A protein surface that mixes charges of both signs with a few small greasy patches poses an awkward problem for a binder. A charged side chain that pairs well with one neighbor may sit too close to another of its own sign, and a greasy one must find its patch without burying polar groups that go unsatisfied. The target here is the plasmid maintenance system killer protein from Corynebacterium, and the binder is a nanobody, a single antibody domain that reaches its target mainly through three loops, CDR1, CDR2 and CDR3. The structures and the binding outcomes described below all come from computation; nothing has been measured.

Target sequence: MEFRRNSLRRFHTNGVPPKYIPPELRAAARRKLVMIARATNINDLRIPPANHLERLSGNLDGYYSIRVNAQWRIIFIWTEKGAVDVEFTDYHH
Starting binder sequence: QVQLVESGGGLVQAEGSLRLSCLVSGDISGLKAMGWYRQAPGKQREFVARILGNGGTLYADSVRGRFTISKDNSKKTLYLQMGSLQPEDTAVYYCRLVTNDYYWGQGTQVTVSS

This is the structural model for those sequences.
Amino acid sequence: MEFRRNSLRRFHTNGVPPKYIPPELRAAARRKLVMIARATNINDLRIPPANHLERLSGNLDGYYSIRVNAQWRIIFIWTEKGAVDVEFTDYHH
Amino acid sequence: QVQLVESGGGLVQAEGSLRLSCLVSGDISGLKAMGWYRQAPGKQREFVARILGNGGTLYADSVRGRFTISKDNSKKTLYLQMGSLQPEDTAVYYCRLVTNDYYWGQGTQVTVSS
Repeated sequence: MEFRRNSLRRFHTNGVPPKYIPPELRAAARRKLVMIARATNINDLRIPPANHLERLSGNLDGYYSIRVNAQWRIIFIWTEKGAVDVEFTDYHH
Repeated sequence: QVQLVESGGGLVQAEGSLRLSCLVSGDISGLKAMGWYRQAPGKQREFVARILGNGGTLYADSVRGRFTISKDNSKKTLYLQMGSLQPEDTAVYYCRLVTNDYYWGQGTQVTVSS
């Protein structure tokens, strides 16, 4: 599992929260990162349904997303070796 | 089998420019993304820039406005134009390709002298 930012990787591995993640979302975001890391198939991430697993289009064609809340998502490209370019983002379409 | 070969690294003075190239060979069916990462001594590899299959580009905040990613599909070559180089840009730069799997190049050294 590979991250876009070193601060997000450190959050996943060591629990050091990056400043750009709102404090109220940090616990949920870290749980979602663990789900992505443990997934062996993209469809594993359809559970729980609140993930709202979605394939993105447009400028993010090739990315999947799962929701942390209504505003924030974790996005990534899925491969046979797992997720790459993992990022926590304020998603706006 | 996919192979990635980087070139164009070297020694450059601060505020200088370099252009990195990455030659792609092999089967790239289902190409999702191509990109550049870098690793400075004692640091973890970090994202620099990416170009998606539809041509969309993404940059790390530290290089936005200074670096430009591009590709030439006819030459199977990915480029990174680096401008306004600073000593903190000193690193080994790696080309990366993502299909249903992912691949790394061997890296090319960029050294920016103060």

Residues are numbered sequentially along each chain, not by an antibody scheme. On the target, the site gathers Glu2, Arg4, Asn6 and Arg9 near the start of the chain, the loop from Gly58 to Asp61 with Tyr63 beside it, Ile77 and Trp78 on a strand, and the stretch from Thr79 to Asp85. In the starting model, the binder's CDR1 residue Lys32 lies against target Ile77 and hydrogen-bonds to the backbone of Trp78. In CDR2, Arg50 pairs with target Asp85, Leu52 covers Leu60 and Tyr63, and Asn54 reaches the backbone of Gly58. In CDR3, Arg96 pairs with target Glu2, Asn100 meets Glu80, Asp101 pairs with Lys81, and Tyr102 rests among Glu2, Lys81 and Val84. Each variant below is compared with the baseline, the best design so far, and its edits are kept only if it is predicted to bind better.

The first variant carries Tyr102Asn, in CDR3. The tyrosine ring lies against target Glu2, Lys81 and Val84. With Tyr102Asn, the predicted affinity of the binder for the target falls. The model offers no dependable placement for Asn102, so its contacts cannot be read. Asparagine is much shorter than tyrosine, and probably cannot cover the same ground. The baseline keeps Tyr102.

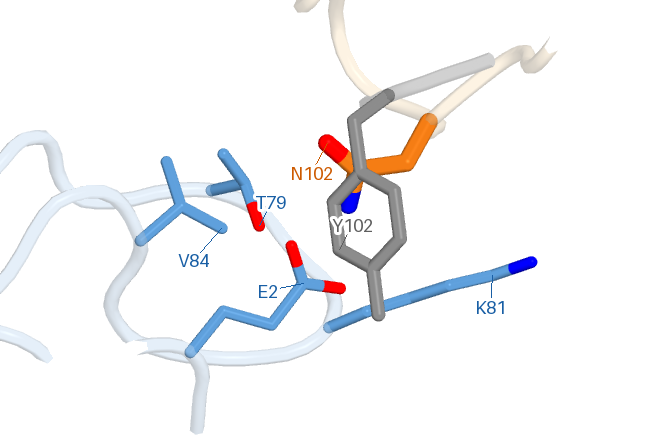
Close-up of Tyr102Asn, with the old side chain in gray, the new one in orange and target residues Glu2, Thr79, Lys81 and Val84 in blue. The close-ups each come from a single predicted structure, whose polar contacts are dashed; the text counts only contacts that most of the models share.

The next variant makes two edits in CDR2, Leu52Trp and Leu58Glu. Leu52 sits over target Leu60 and Tyr63, while Leu58 only grazes Arg4 and Tyr63. Here is the call for the pair: predicted binding is far down. Neither new side chain has a trustworthy position. Tryptophan may be too bulky for the space leucine fills, but the edits came together and the loss cannot be divided between them. Both leucines stay.

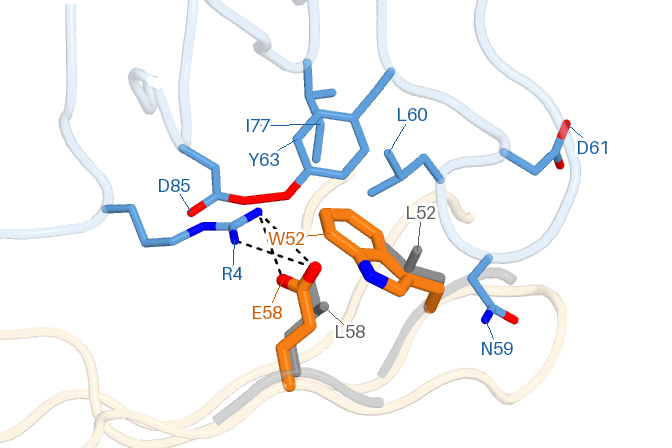
Close-up of Leu52Trp and Leu58Glu, with target residues Arg4, Asn59, Leu60, Asp61, Tyr63, Ile77 and Asp85.

Arg50Lys tests a swap of one positive charge for another in CDR2. Arg50 forms a salt bridge with target Asp85, but also has the like-charged Arg4 close by. Regarding the target, the Arg50Lys variant is predicted to be about as good a binder as the baseline. Lys50 keeps the salt bridge and the packing against Asp85, which probably explains the small effect: the charge is the same and so is its partner. With no gain to bank, the baseline retains Arg50.

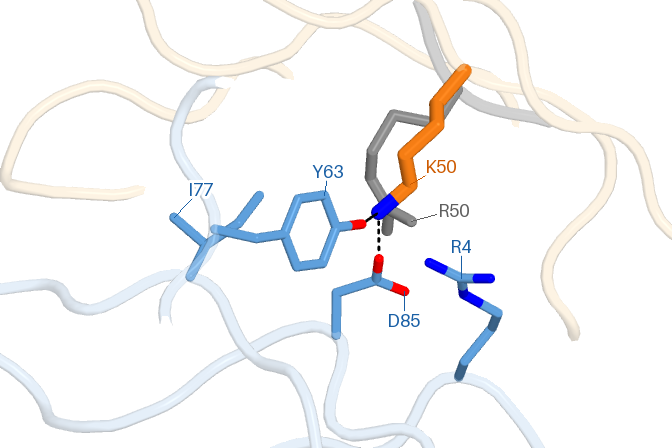
Close-up of Arg50Lys, with target residues Arg4, Tyr63, Ile77 and Asp85.

Leu52 and Leu58 change together again, this time as Leu52Tyr and Leu58Val. The old contacts are those already described: Leu52 against target Leu60 and Tyr63, Leu58 at the edge of Arg4 and Tyr63. Basically, this pair pushes predicted binding downward. No reliable pose emerges for either residue. Tyrosine brings both a larger ring and a polar hydroxyl to a spot where leucine offers only compact grease, a plausible source of trouble, though the valine may share the blame. The baseline is unchanged.

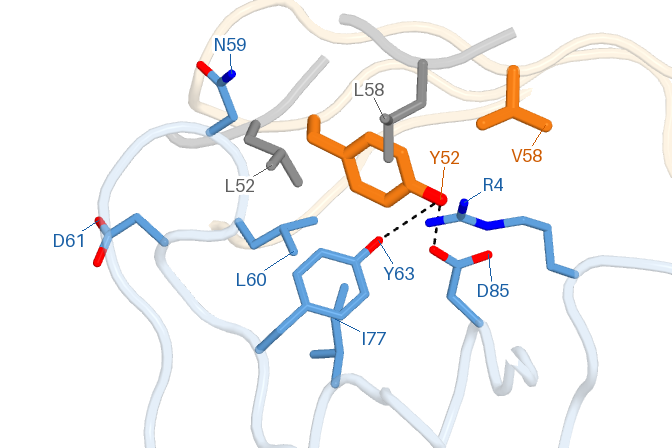
Close-up of Leu52Tyr and Leu58Val, with target residues Arg4, Asn59, Leu60, Asp61, Tyr63, Ile77 and Asp85.

Asp101Ser removes a negative charge from CDR3. Asp101 forms a salt bridge with target Lys81, yet lies near Glu80, which carries the same charge as itself. The way I see it, Asp101Ser is close to a non-event for predicted binding. Ser101 turns to Glu80 instead, hydrogen-bonding to it and packing against it, and Leu58 gains contact with Tyr63. The new hydrogen bond may roughly repay the lost salt bridge. Asp101 remains in the baseline.

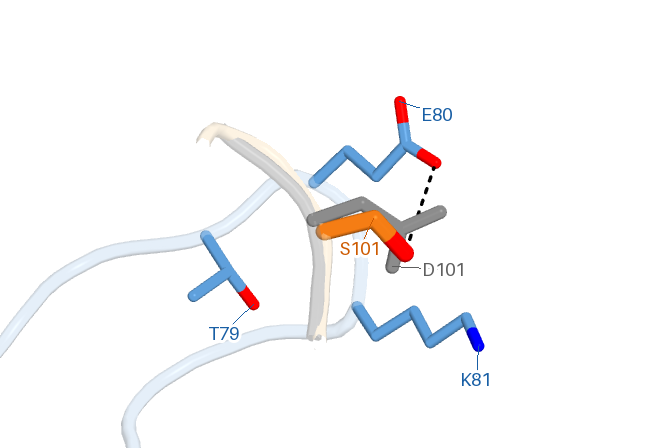
Close-up of Asp101Ser, with target residues Thr79, Glu80 and Lys81.

Two CDR2 edits come next, Arg50Leu and Gly53Arg. Arg50 has its salt bridge with target Asp85 and its uneasy neighbor Arg4; Gly53 has no steady contact. With Arg50Leu and Gly53Arg, the predicted affinity of the binder for the target rises. Leu50 still packs against Asp85, and Leu58 now reaches Leu60 and Tyr63. Arg53 ends up near the target's Arg55, a like charge that is unlikely to help by itself. Relief from the crowding of Arg50 and Arg4 may contribute, but this variant cannot say which edit matters. Both are carried forward, so the baseline now has Leu50 and Arg53.

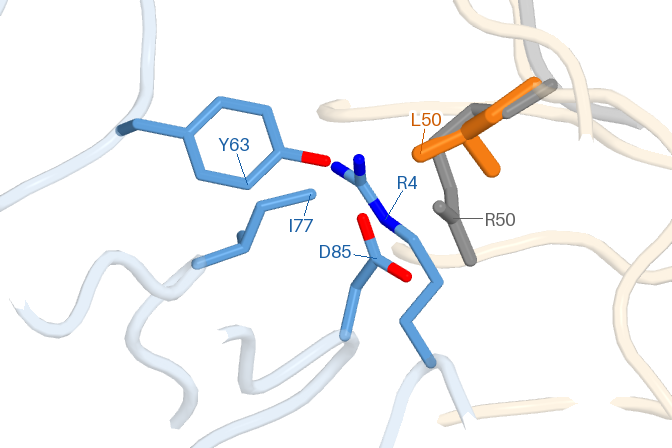
Close-up of Arg50Leu, with target residues Arg4, Tyr63, Ile77 and Asp85.

Leu50Lys puts a positive charge back at position 50 while leaving Arg53 in place. Leu50 packs against target Asp85. Here is the call for Leu50Lys: predicted binding is down. Lys50 does regain a salt bridge with Asp85, and still the variant loses ground. The likely lesson is that this ion pair does not repay the cost of holding a charged side chain here. Leu50 stays.

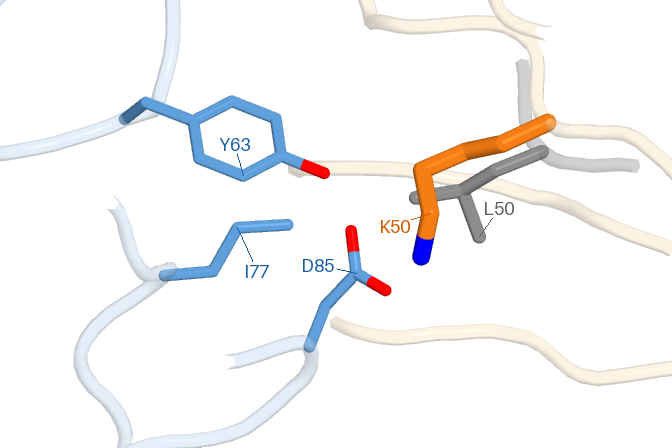
Close-up of Leu50Lys, with target residues Tyr63, Ile77 and Asp85.

Asn100Tyr enlarges a CDR3 residue that runs close alongside the target. Asn100 packs against Glu80, and the two residues are joined backbone to backbone by a hydrogen bond. Regarding the target, the Asn100Tyr variant is predicted to be a far worse binder than the baseline. Tyr100 has no settled pose. Its ring is probably too large for a place where the two backbones come so close. The baseline keeps Asn100.

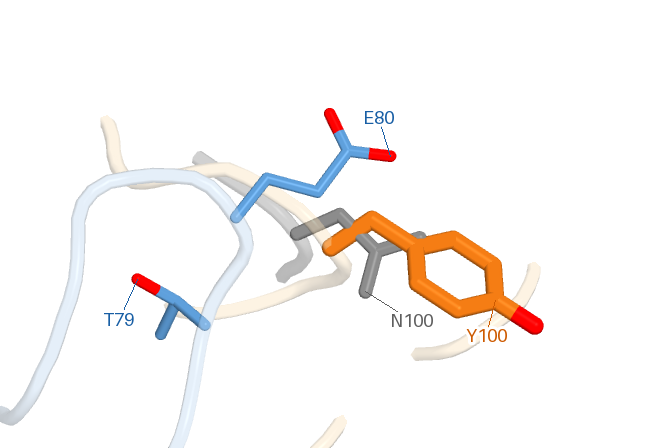
Close-up of Asn100Tyr, with target residues Thr79 and Glu80.

Asn100Gln is a gentler test of the same position, since glutamine has the same amide group on a slightly longer chain. The contacts at stake are again the packing against target Glu80 and the backbone pairing with it. Basically, Asn100Gln pushes predicted binding sharply downward. Gln100 cannot be placed with confidence either. Even modest extra length seems poorly tolerated here, although without a clear pose that remains a guess. Asn100 is retained.

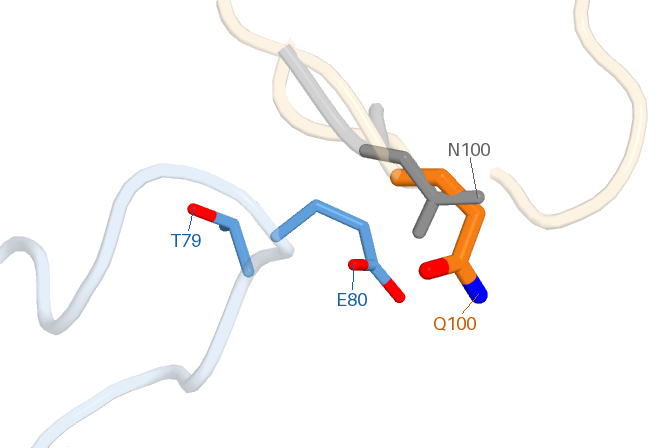
Close-up of Asn100Gln, with target residues Thr79 and Glu80.

Asn54Asp in CDR2 is paired with Arg96His in CDR3. Asn54 hydrogen-bonds to the backbone of target Gly58 and to Asp61, while Arg96 forms a salt bridge with Glu2. The way I see it, this pair is a heavy loss for predicted binding. Neither replacement has a readable position. Asp54 would bring a negative charge toward the target's own Asp61, a likely repulsion, but the histidine change may also be at fault. Neither edit is kept.

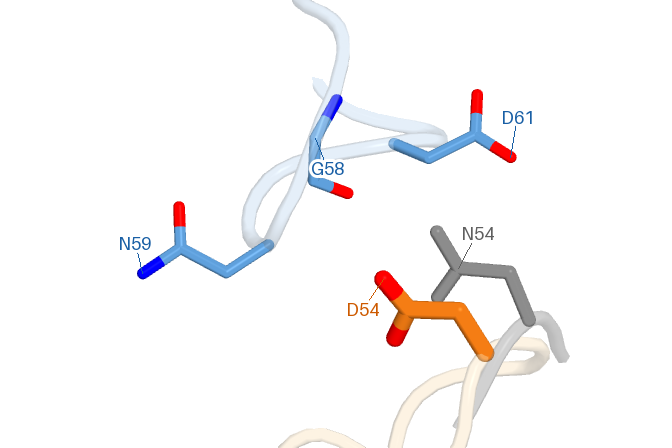
Close-up of Asn54Asp, with target residues Gly58, Asn59 and Asp61.

Leu52Phe and Asp101Asn are made together. Leu52 covers target Leu60 and Tyr63, and Asp101 pairs with Lys81. With Leu52Phe and Asp101Asn, the predicted affinity of the binder for the target falls a long way. The contacts of both new residues are left unresolved. Phenylalanine is greasy like leucine but larger, so size could be the difficulty at 52; asparagine, being neutral, also gives up the charge that pairs with Lys81. The two effects cannot be separated. The baseline stands.

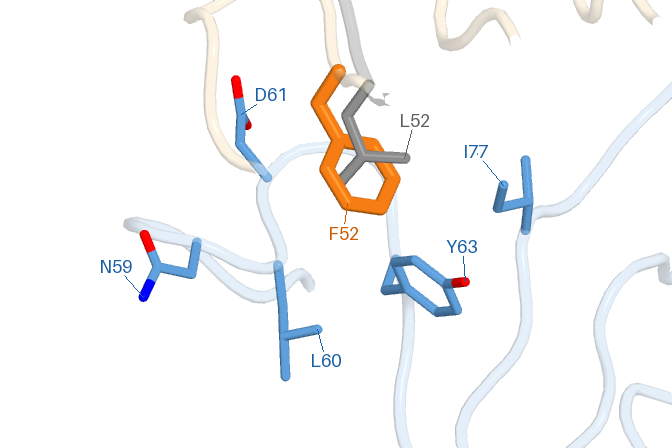
Close-up of Leu52Phe, with target residues Asn59, Leu60, Asp61, Tyr63 and Ile77.

Leu52Arg and Asn100Glu bring a charge to each of two positions. Leu52 again lies on target Leu60 and Tyr63; Asn100 has its packing and backbone hydrogen bond with Glu80. Here is the call for the pair: predicted binding is far down. No firm pose is available for either side chain. Arginine would trade grease for charge over Leu60, and Glu100 would face a like charge in Glu80, so either could plausibly do harm. Leu52 and Asn100 remain.

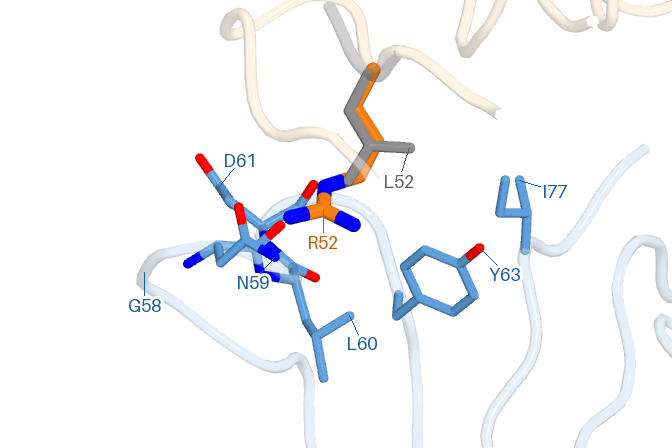
Close-up of Leu52Arg, with the variant laid onto the earlier design's pose and target residues Gly58, Asn59, Leu60, Asp61, Tyr63 and Ile77.

Arg96Val and Tyr102Gln both fall in CDR3. Arg96 holds a salt bridge with target Glu2, and Tyr102 packs against Glu2, Lys81 and Val84. Regarding the target, this variant is predicted to be a far better binder than the baseline. Val96 makes no steady contact, but Arg45, in the framework, now forms a salt bridge with Glu2. Gln102 hydrogen-bonds to Thr79 and to the backbone of Gly82, its own backbone bonds to Lys81, and it packs against Thr79, Lys81 and Val84. Glutamine's polar amide probably suits this hydrogen-bonding stretch, though the valine's share is unknown. The baseline takes on both Val96 and Gln102.

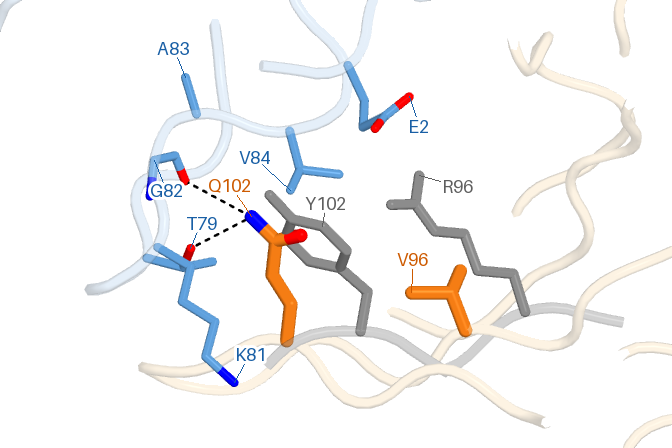
Close-up of Tyr102Gln and Arg96Val, with target residues Glu2, Thr79, Lys81, Gly82, Ala83 and Val84.

Leu52His and Asn54Gln alter two neighbors in CDR2. In the current baseline, Leu52 packs against target Tyr63 and Asn54 hydrogen-bonds to the backbone of Asn59. Basically, this pair pushes predicted binding sharply downward. His52 packs against Tyr63 and adds a hydrogen bond to it, while Gln54 makes only glancing contact with Gly58, Asn59 and Asp61. The missing hydrogen bond from position 54 may matter, but histidine is also more polar than leucine, and the edits are not separated. Leu52 and Asn54 stay.

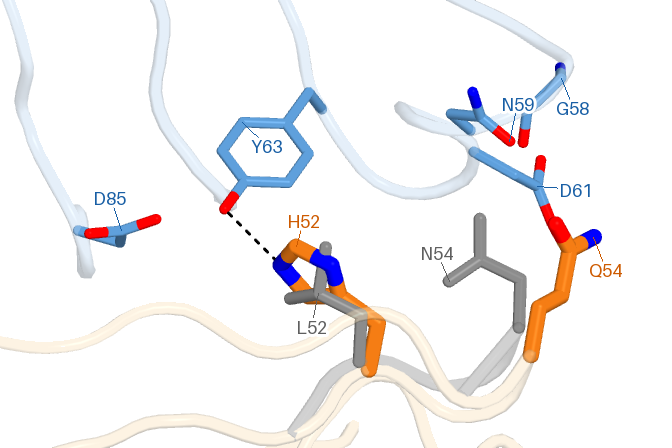
Close-up of Leu52His and Asn54Gln, with target residues Gly58, Asn59, Asp61, Tyr63 and Asp85.

Leu50Trp and Gln102Val are tried together. Leu50 packs against target Asp85, and Gln102 has its hydrogen bonds with Thr79, Lys81 and Gly82 as well as its packing. The way I see it, this pair is a heavy loss for predicted binding. Trp50 touches Val84 and Asp85, but Val102 keeps only its packing against Thr79. Valine's side chain cannot hydrogen-bond, which probably accounts for part of the damage; the tryptophan may add to it. The baseline keeps Leu50 and Gln102.

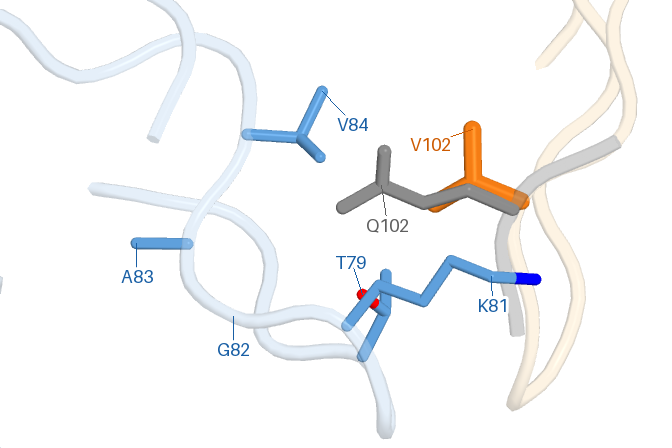
Close-up of Gln102Val, with target residues Thr79, Lys81, Gly82, Ala83 and Val84.

Gly56Tyr gives a bare CDR2 position a large side chain. Gly56 has no steady contact with the target. With Gly56Tyr, the predicted affinity of the binder for the target rises. Tyr56 packs against Asn59 and Leu60, and Leu52 regains contact with Leu60, while Arg53 gives up a salt bridge with Asp61. The ring probably adds useful cover over this loop, and as a single edit it can take the credit. Tyr56 joins the baseline.

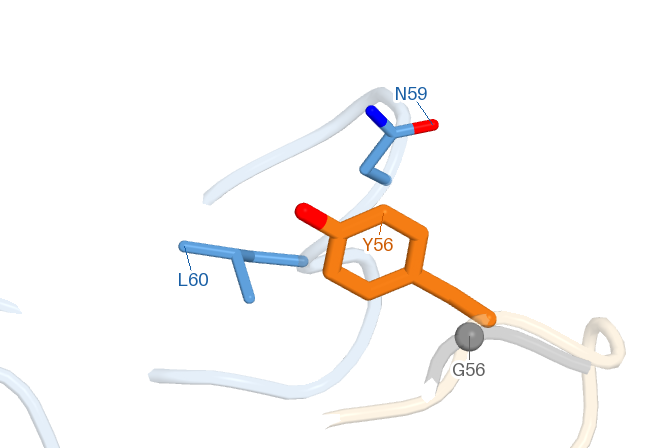
Close-up of Gly56Tyr, with target residues Asn59 and Leu60.

Ala33Leu enlarges a small CDR1 residue that only brushes target Ile77. Here is the call for Ala33Leu: predicted binding is far down. Leu33 makes the same faint contact with Ile77 as alanine did, so the contacts do not explain the size of the drop. The added bulk may disturb something they do not show. Ala33 is kept.

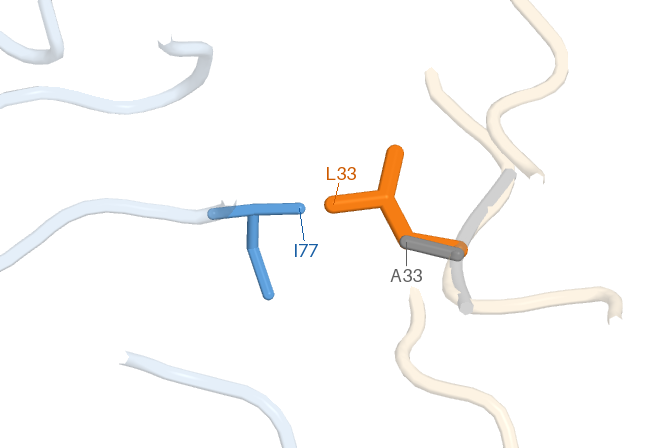
Close-up of Ala33Leu, with target residue Ile77.

Leu50Thr returns to position 50 with a smaller, more polar side chain. Leu50 packs against target Asp85. Regarding the target, the Leu50Thr variant is predicted to be a far worse binder than the baseline. Thr50 merely skims Tyr63 and Asp85, and Gln102 loses its packing against Lys81. Threonine probably has too little greasy surface to fill leucine's place. Leu50 stays.

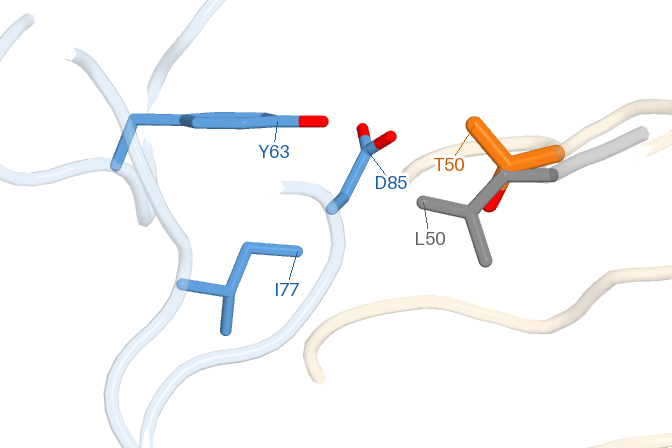
Close-up of Leu50Thr, with target residues Tyr63, Ile77 and Asp85.

The best design overall is therefore the Gly56Tyr variant. It differs from the start by Arg50Leu, Gly53Arg, Gly56Tyr, Arg96Val and Tyr102Gln, and is predicted to bind far better than the starting nanobody.

Final binder sequence: QVQLVESGGGLVQAEGSLRLSCLVSGDISGLKAMGWYRQAPGKQREFVALILRNGYTLYADSVRGRFTISKDNSKKTLYLQMGSLQPEDTAVYYCVLVTNDQYWGQGTQVTVSS

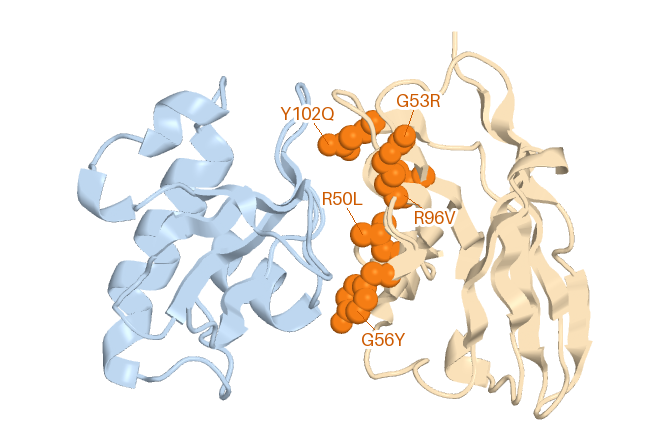
The whole final complex, with the target in pale blue, the binder in pale orange and the side chains that differ from the start as orange spheres.

What this target wants, as far as the predictions go, is compact grease in the middle of CDR2 and well-placed polar groups around it. At position 50 they favor leucine: lysine loses ground despite its salt bridge with target Asp85, and threonine loses much more. At 52 they favor leucine against Leu60 and Tyr63; aromatic, charged and histidine replacements all fare worse, though always alongside a second edit. Tyrosine at 56 adds packing on Asn59 and Leu60, and is a gain in its own right. Asparagine at 54, hydrogen-bonding to the backbone of the Gly58–Asn59 loop, looks worth keeping, with the caution that its replacements were also tested only in pairs.

In CDR3, position 100 calls for asparagine beside target Glu80, since even glutamine is strongly disfavored. Position 102 appears to want a side chain long enough to reach and polar enough to hydrogen-bond along Thr79 to Gly82. Glutamine does this in the best design, but it arrived with Val96, so its own share is unproven. Asp101 pairs with target Lys81, yet serine did about as well in the starting design, so that salt bridge looks helpful rather than essential. Arg53 is likewise unproven, having arrived with Leu50. Elsewhere, the predictions advise against bulk at position 33, and they warn that a new salt bridge is no guarantee of tighter binding.